Biochemist: The target is an anti-sigma-factor antagonist from Streptomyces: MLTESGGSIEIVAHEHALVIVLSGSFDFSDRNDLDPVWEEAARRQTRAVVVDLAAVDFGDSTLLNWLIAGLRLQQRLERVFVLAGPFHEAVDRLFTVTGLDRAITRTPTRQDALDLSKPTP

The starting binder is a nanobody, numbered sequentially along its chain: EVQLVESGGGLVQAGGSLRLSCAASGFTFSSAVMGWYRQAPGKQRVVVASILNSGYTFYPDSVKGRFTISRDNAKNTVYLQMNSLKPEDTAVYYCAKLDFGSSIPLHWGQGTQVTVSS

Structural biologist: All structures and outcomes here are computed rather than measured, with each effect drawn from a comparison of modelled interfaces.

Biochemist: What does L52D+S103D do to the binder?

Structural biologist: The pair is predicted to diminish binding. Binder L52, in CDR2, rests against target L64 and N65, while S103, in CDR3, only grazes target R93 and V97. The variant has no reliable placement. Burying a charge beside a leucine may be costly, but the two edits can't be separated.

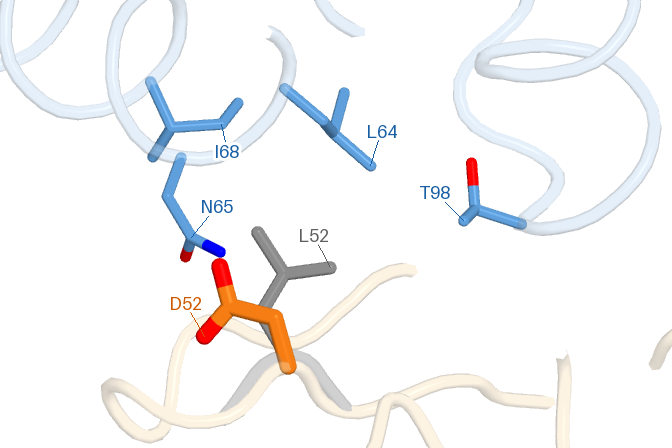
L52D overlaid on the earlier pose, with the old side chain gray, the new one orange and target L64, N65, I68 and T98 blue. In every panel, a dashed line is a polar contact in that particular model; the description keeps to bonds found in a majority of the models.

Biochemist: What about the opposite charge, L52R?

Structural biologist: That is also predicted to diminish binding. Leucine's packing against target L64 and N65 gives way to an uncertain docking. I infer that this patch of helix prefers a compact, nonpolar neighbour.

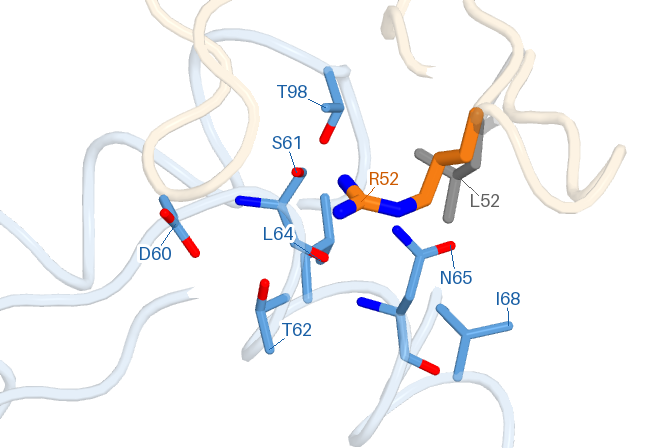
L52R overlaid on the earlier pose, near target S61, L64, N65 and I68.

Biochemist: And L98K, in CDR3?

Structural biologist: Lysine is expected to diminish binding, so the starting design remains the running best. Binder L98 lies against target V97 and T98, and the variant finds no convincing fit. Their methyl groups probably offer little to a long, charged side chain.

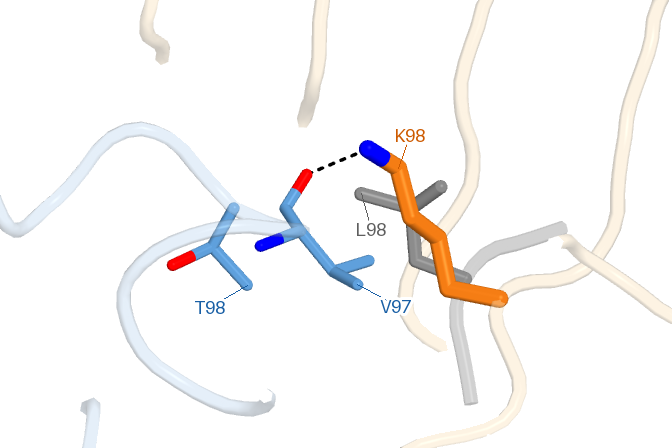
L98K beside target V97 and T98.

Biochemist: How does L98V fare?

Structural biologist: It is predicted to boost binding greatly and becomes the running best. Valine only brushes target T98, but contacts shift elsewhere. Binder L52 and Y56 gain target L100, binder F58 trades target I68 for G99, and binder F100 leaves target V97 and T98. The shorter side chain may let CDR2 settle more comfortably.

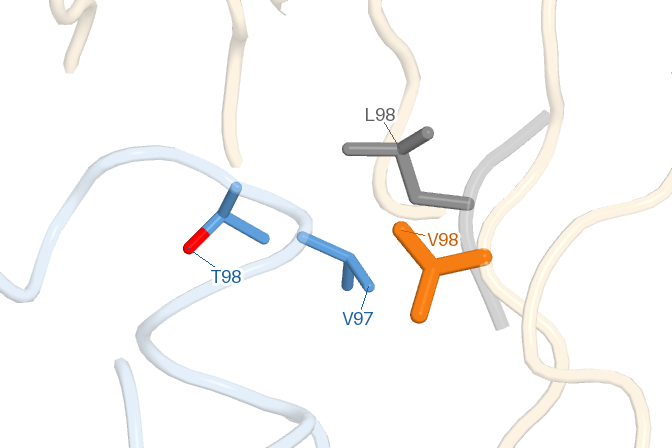
L98V beside target V97 and T98.

Biochemist: With that carried forward, what does F100N do?

Structural biologist: The prediction is sharply diminished binding. Binder F100, in CDR3, nestles among target F58, D60, S61, L64 and L94, where a loop meets helices. With asparagine, the complex is poorly defined. A small amide presumably can't replace a ring against that much nonpolar surface.

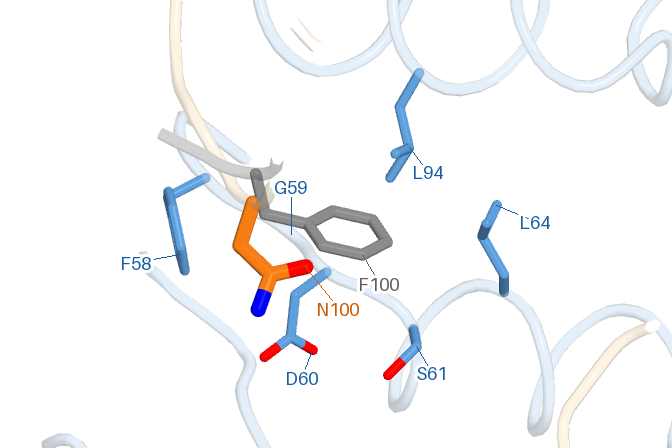
F100N among target F58, D60, S61, L64 and L94.

Biochemist: What happens with N53I, in CDR2?

Structural biologist: Predicted binding diminishes greatly. Binder N53 hydrogen-bonds to target N65, which an isoleucine side chain cannot do. Losing that polar partner may be why the variant has no dependable placement.

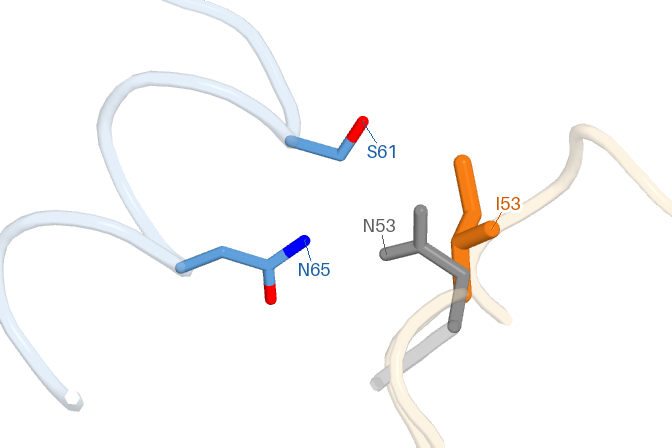
N53I near target S61 and N65.

Biochemist: And F58Y on the binder?

Structural biologist: It is predicted to diminish binding. This CDR2 phenylalanine covers target G99, L100, R102 and A103. Tyrosine keeps only G99 and A103, and binder L52 also loses target L100. Accommodating the hydroxyl seems to loosen the packing in this design.

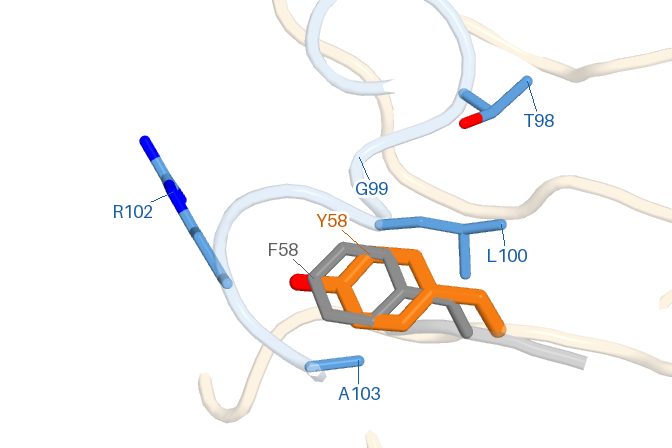
F58Y near target G99, L100, R102 and A103.

Biochemist: What comes of L106E, in CDR3?

Structural biologist: Glutamate is expected to diminish binding severely. Binder L106 leans on target V97, and the variant can't be placed with confidence. A carboxylate is probably a poor cover for that valine.

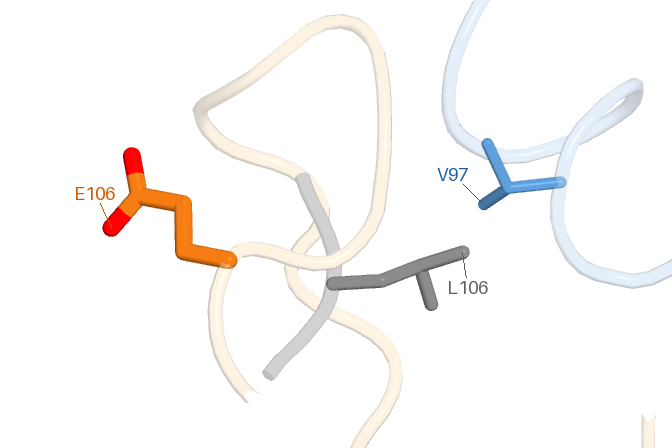
L106E overlaid on the earlier pose, beside target V97.

Biochemist: How about F100Y?

Structural biologist: That edit greatly diminishes predicted binding. Phenylalanine's contacts with target F58, D60, S61, L64 and L94 give way to no clear arrangement. Only a hydroxyl is added, which suggests the site lacks either room or a partner for a polar tip.

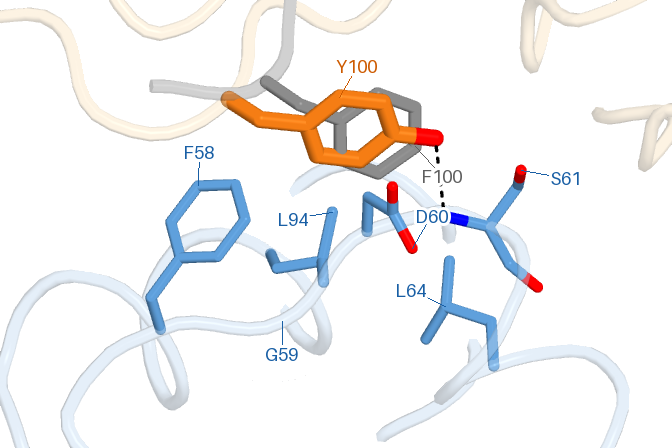
F100Y among target F58, D60, S61, L64 and L94.

Biochemist: The next trial pairs two CDR2 edits, S50H+L52F. What is the result?

Structural biologist: Together they are predicted to diminish binding strongly. Binder S50 touches target T98 and hydrogen-bonds to its backbone, while binder L52 meets target L64, N65 and L100. No reliable complex emerges with the two rings. Crowding is plausible, though either edit could be responsible.

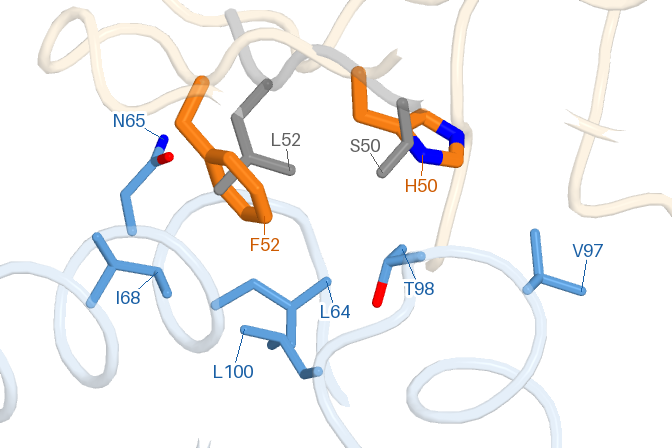
S50H+L52F near target L64, N65, T98 and L100.

Biochemist: And S31N+S50H?

Structural biologist: Again, modelled binding diminishes greatly. Binder S31, in CDR1, only skims target S61, whereas binder S50 holds that backbone bond to target T98. The new contacts are uncertain. Histidine is common to both pairs, which makes it a suspect, but neither trial isolates it.

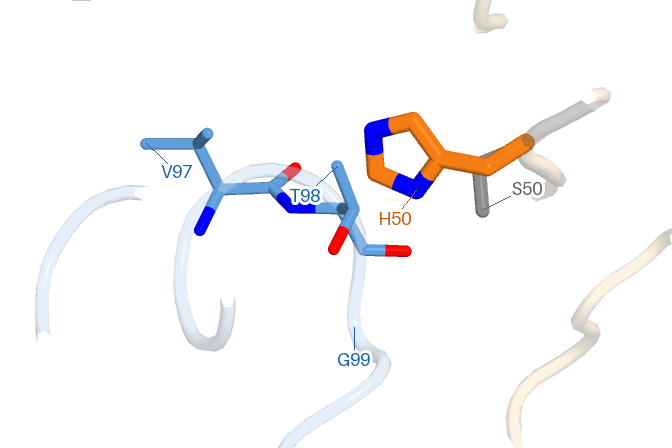
S50H overlaid on the earlier pose, beside target V97, T98 and G99.

Biochemist: What does Y56K+F58H do?

Structural biologist: It is predicted to diminish binding by a wide margin. In CDR2, binder Y56 lies over target I68 and L100, and binder F58 over target G99, L100, R102 and A103. The variant has no settled position, perhaps because the more polar pair covers this largely nonpolar surface poorly.

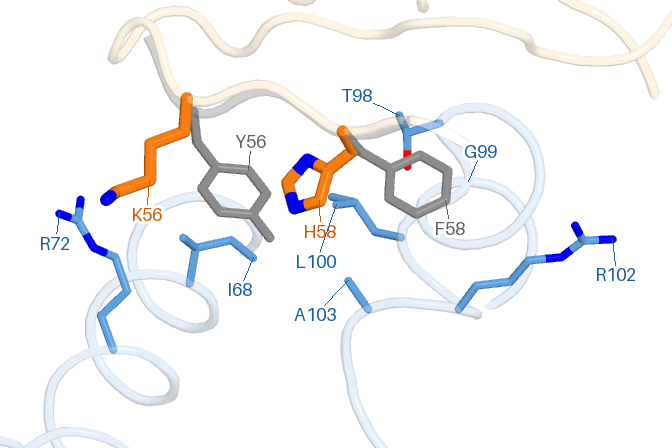
Y56K+F58H overlaid on the earlier pose, near target I68, G99, L100, R102 and A103.

Biochemist: What about N53D?

Structural biologist: Aspartate is predicted to boost binding, and it joins L98V in the running best. It keeps the hydrogen bond to target N65 and adds one to S61, although binder F58 loses target L100. Aspartate is about the size of asparagine, with two accepting oxygens, which probably suits these polar neighbours on the helix.

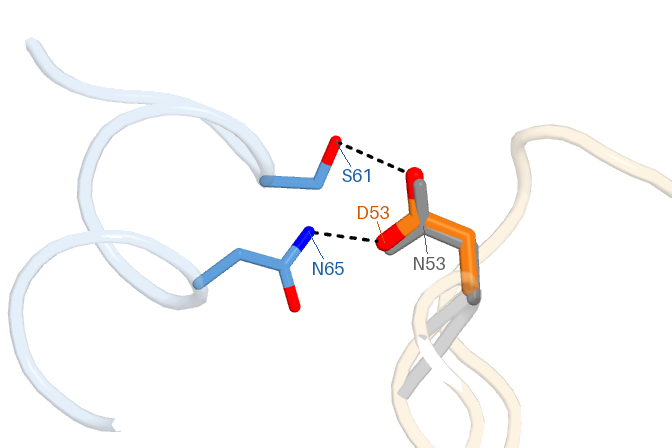
N53D beside target S61 and N65.

Biochemist: From there, how does S54N+F100I fare?

Structural biologist: Expected binding is greatly diminished. Binder S54, in CDR2, supplies another hydrogen bond to target N65, and binder F100 fills the site around target F58, L64 and L94. The variant docks without confidence. Asparagine may disturb the bond, isoleucine may fit worse than a flat ring, or both.

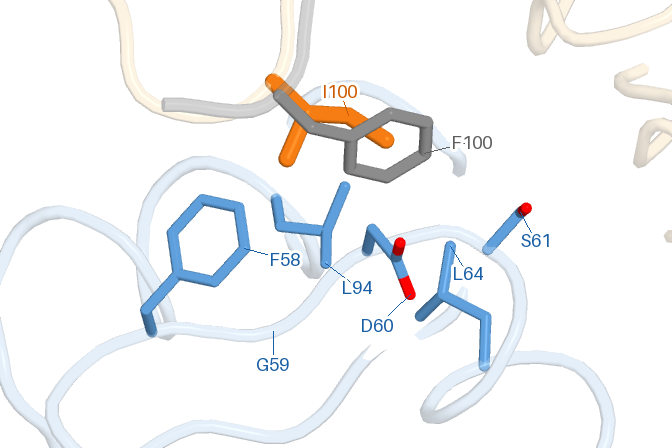
F100I among target F58, D60, S61, L64 and L94.

Biochemist: What does binder F58Y do now that D53 is present?

Structural biologist: It is still predicted to diminish binding. Tyrosine retains phenylalanine's contacts with target G99, R102 and A103, so its own contacts don't explain the result. Binder L52 again loses target L100, which may contribute.

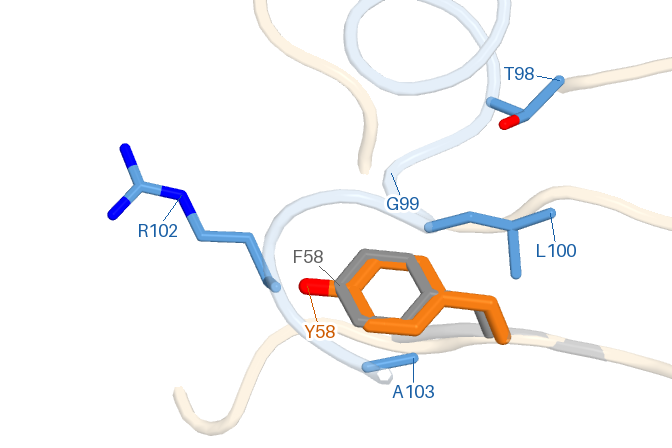
F58Y beside target G99, L100, R102 and A103.

Biochemist: And L106F?

Structural biologist: That diminishes predicted binding. The ring touches target V97 just as leucine does, but other contacts move. Binder F100 gives up target F58 and L64 for V97 and T98, and binder F58 exchanges target R102 for L100. In this arrangement, the extra bulk may draw binder F100 partly out of its site.

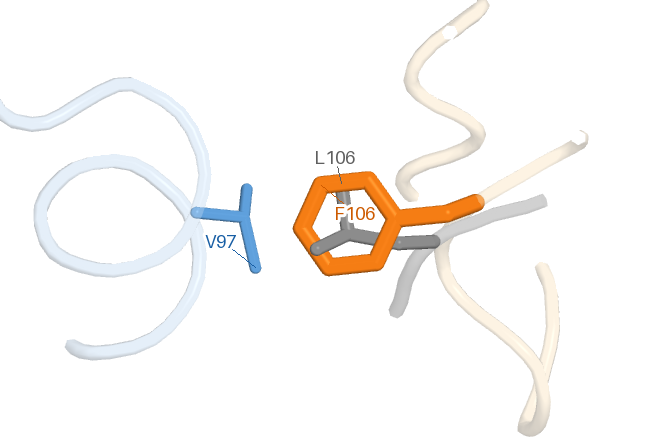
L106F beside target V97.

Biochemist: What is the outcome for F58Y+D99E?

Structural biologist: The combination is predicted to boost binding, and both edits enter the running best. Binder Y58 sits on target T98 and G99, leaving R102 and A103. Binder S50 moves its packing and hydrogen bond from target T98 to V97, whose backbone loses its bond to binder framework residue Y37. Binder L52 gains target T98.

Since F58Y alone does worse on the same design, D99E appears to matter, at least alongside tyrosine. Yet this CDR3 position has no steady target contact before or after, so the contacts don't reveal how.

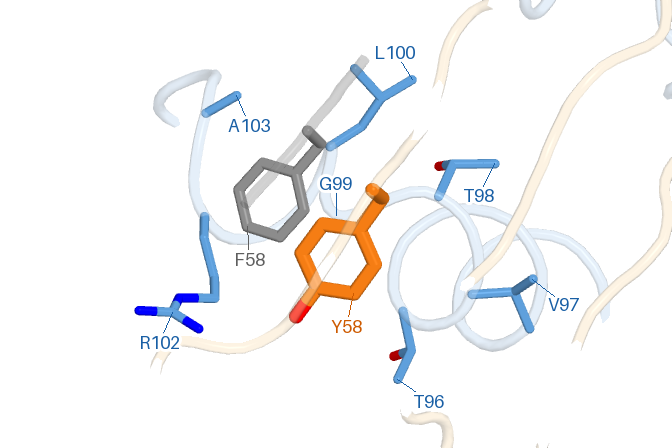
F58Y near target V97, T98, G99, R102 and A103.

Biochemist: How does F100W do on that design?

Structural biologist: Tryptophan is predicted to diminish binding greatly. It keeps target F58, G59, L64 and L94, loses D60 and S61, and reaches L63, L67, V91 and F95. Binder V33 and V98 also gain target L94, and V98 gains target V97. The larger ring may be wedging into the target's core at a cost, so more contact need not mean a better fit.

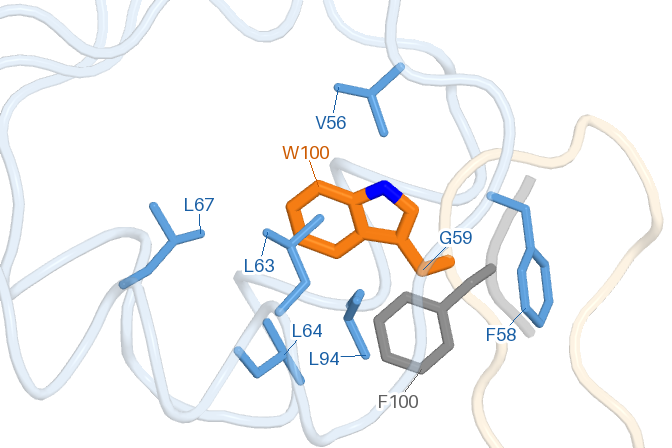
F100W with the old binder overlaid on the new pose, among target F58, L63, L64, L67 and L94.

Biochemist: And L106F, with binder Y58 and E99 in place?

Structural biologist: Here it is predicted to boost binding, and it is kept. Binder L106 has no steady target contact by now, and phenylalanine just grazes target R93. Binder V98 gains target V97, while binder Y56 gains target T98 and binder L52 loses it. The benefit looks indirect: the shifted interface may accommodate a ring that the earlier arrangement handles poorly.

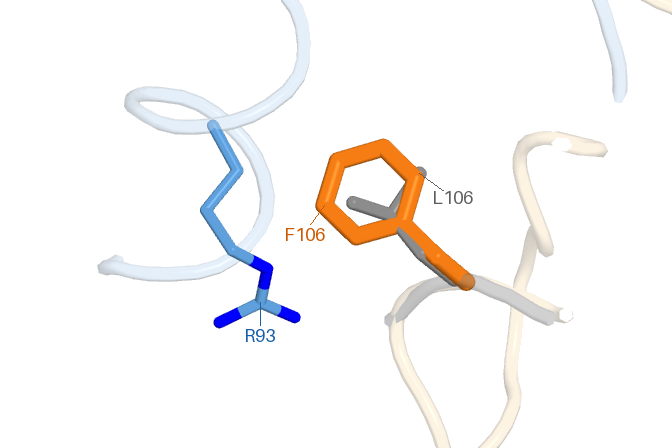
L106F near target R93.

Biochemist: Which design is best overall?

Structural biologist: The one carrying N53D+F58Y+L98V+D99E+L106F. Together these edits are predicted to boost binding greatly over the start, with a confidently modelled interface. Its sequence is: EVQLVESGGGLVQAGGSLRLSCAASGFTFSSAVMGWYRQAPGKQRVVVASILDSGYTYYPDSVKGRFTISRDNAKNTVYLQMNSLKPEDTAVYYCAKVEFGSSIPFHWGQGTQVTVSS

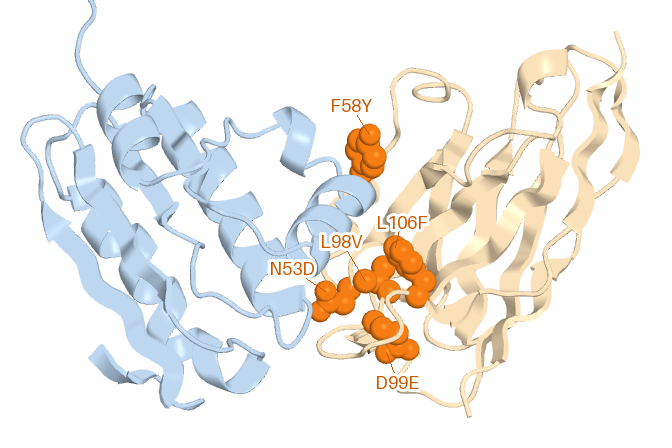
The final complex, with the target pale blue, the binder pale orange and side chains that differ from the start as orange spheres.

Biochemist: So what does this target want from a binder?

Structural biologist: The predictions favor phenylalanine at binder position 100, against the target's F58 to S61 stretch, L64 and L94. Nearby they favor short polar side chains, with binder D53 hydrogen-bonding to target S61 and N65, and binder S54 to N65.

The other main patch is target V97 to G99. Binder Y37, S50 and a compact V98 surround target V97, with the serine bonding to its backbone. Aromatic rings cover the adjoining surface: binder Y56 lies on target I68 and T98 and bonds to the T98 backbone, while binder Y58 lies on target T98 and G99. Binder P105 adds packing against target R93.

The predictions argue against charge at binder 52, lysine at 98, glutamate at 106, isoleucine at 53, and a polar or larger replacement at 100. Histidine at 50 and more polar residues at 56 and 58 also look unfavorable, though that evidence comes only from paired edits. Context matters as well: binder Y58 is favored only alongside E99, and F106 only once both are present.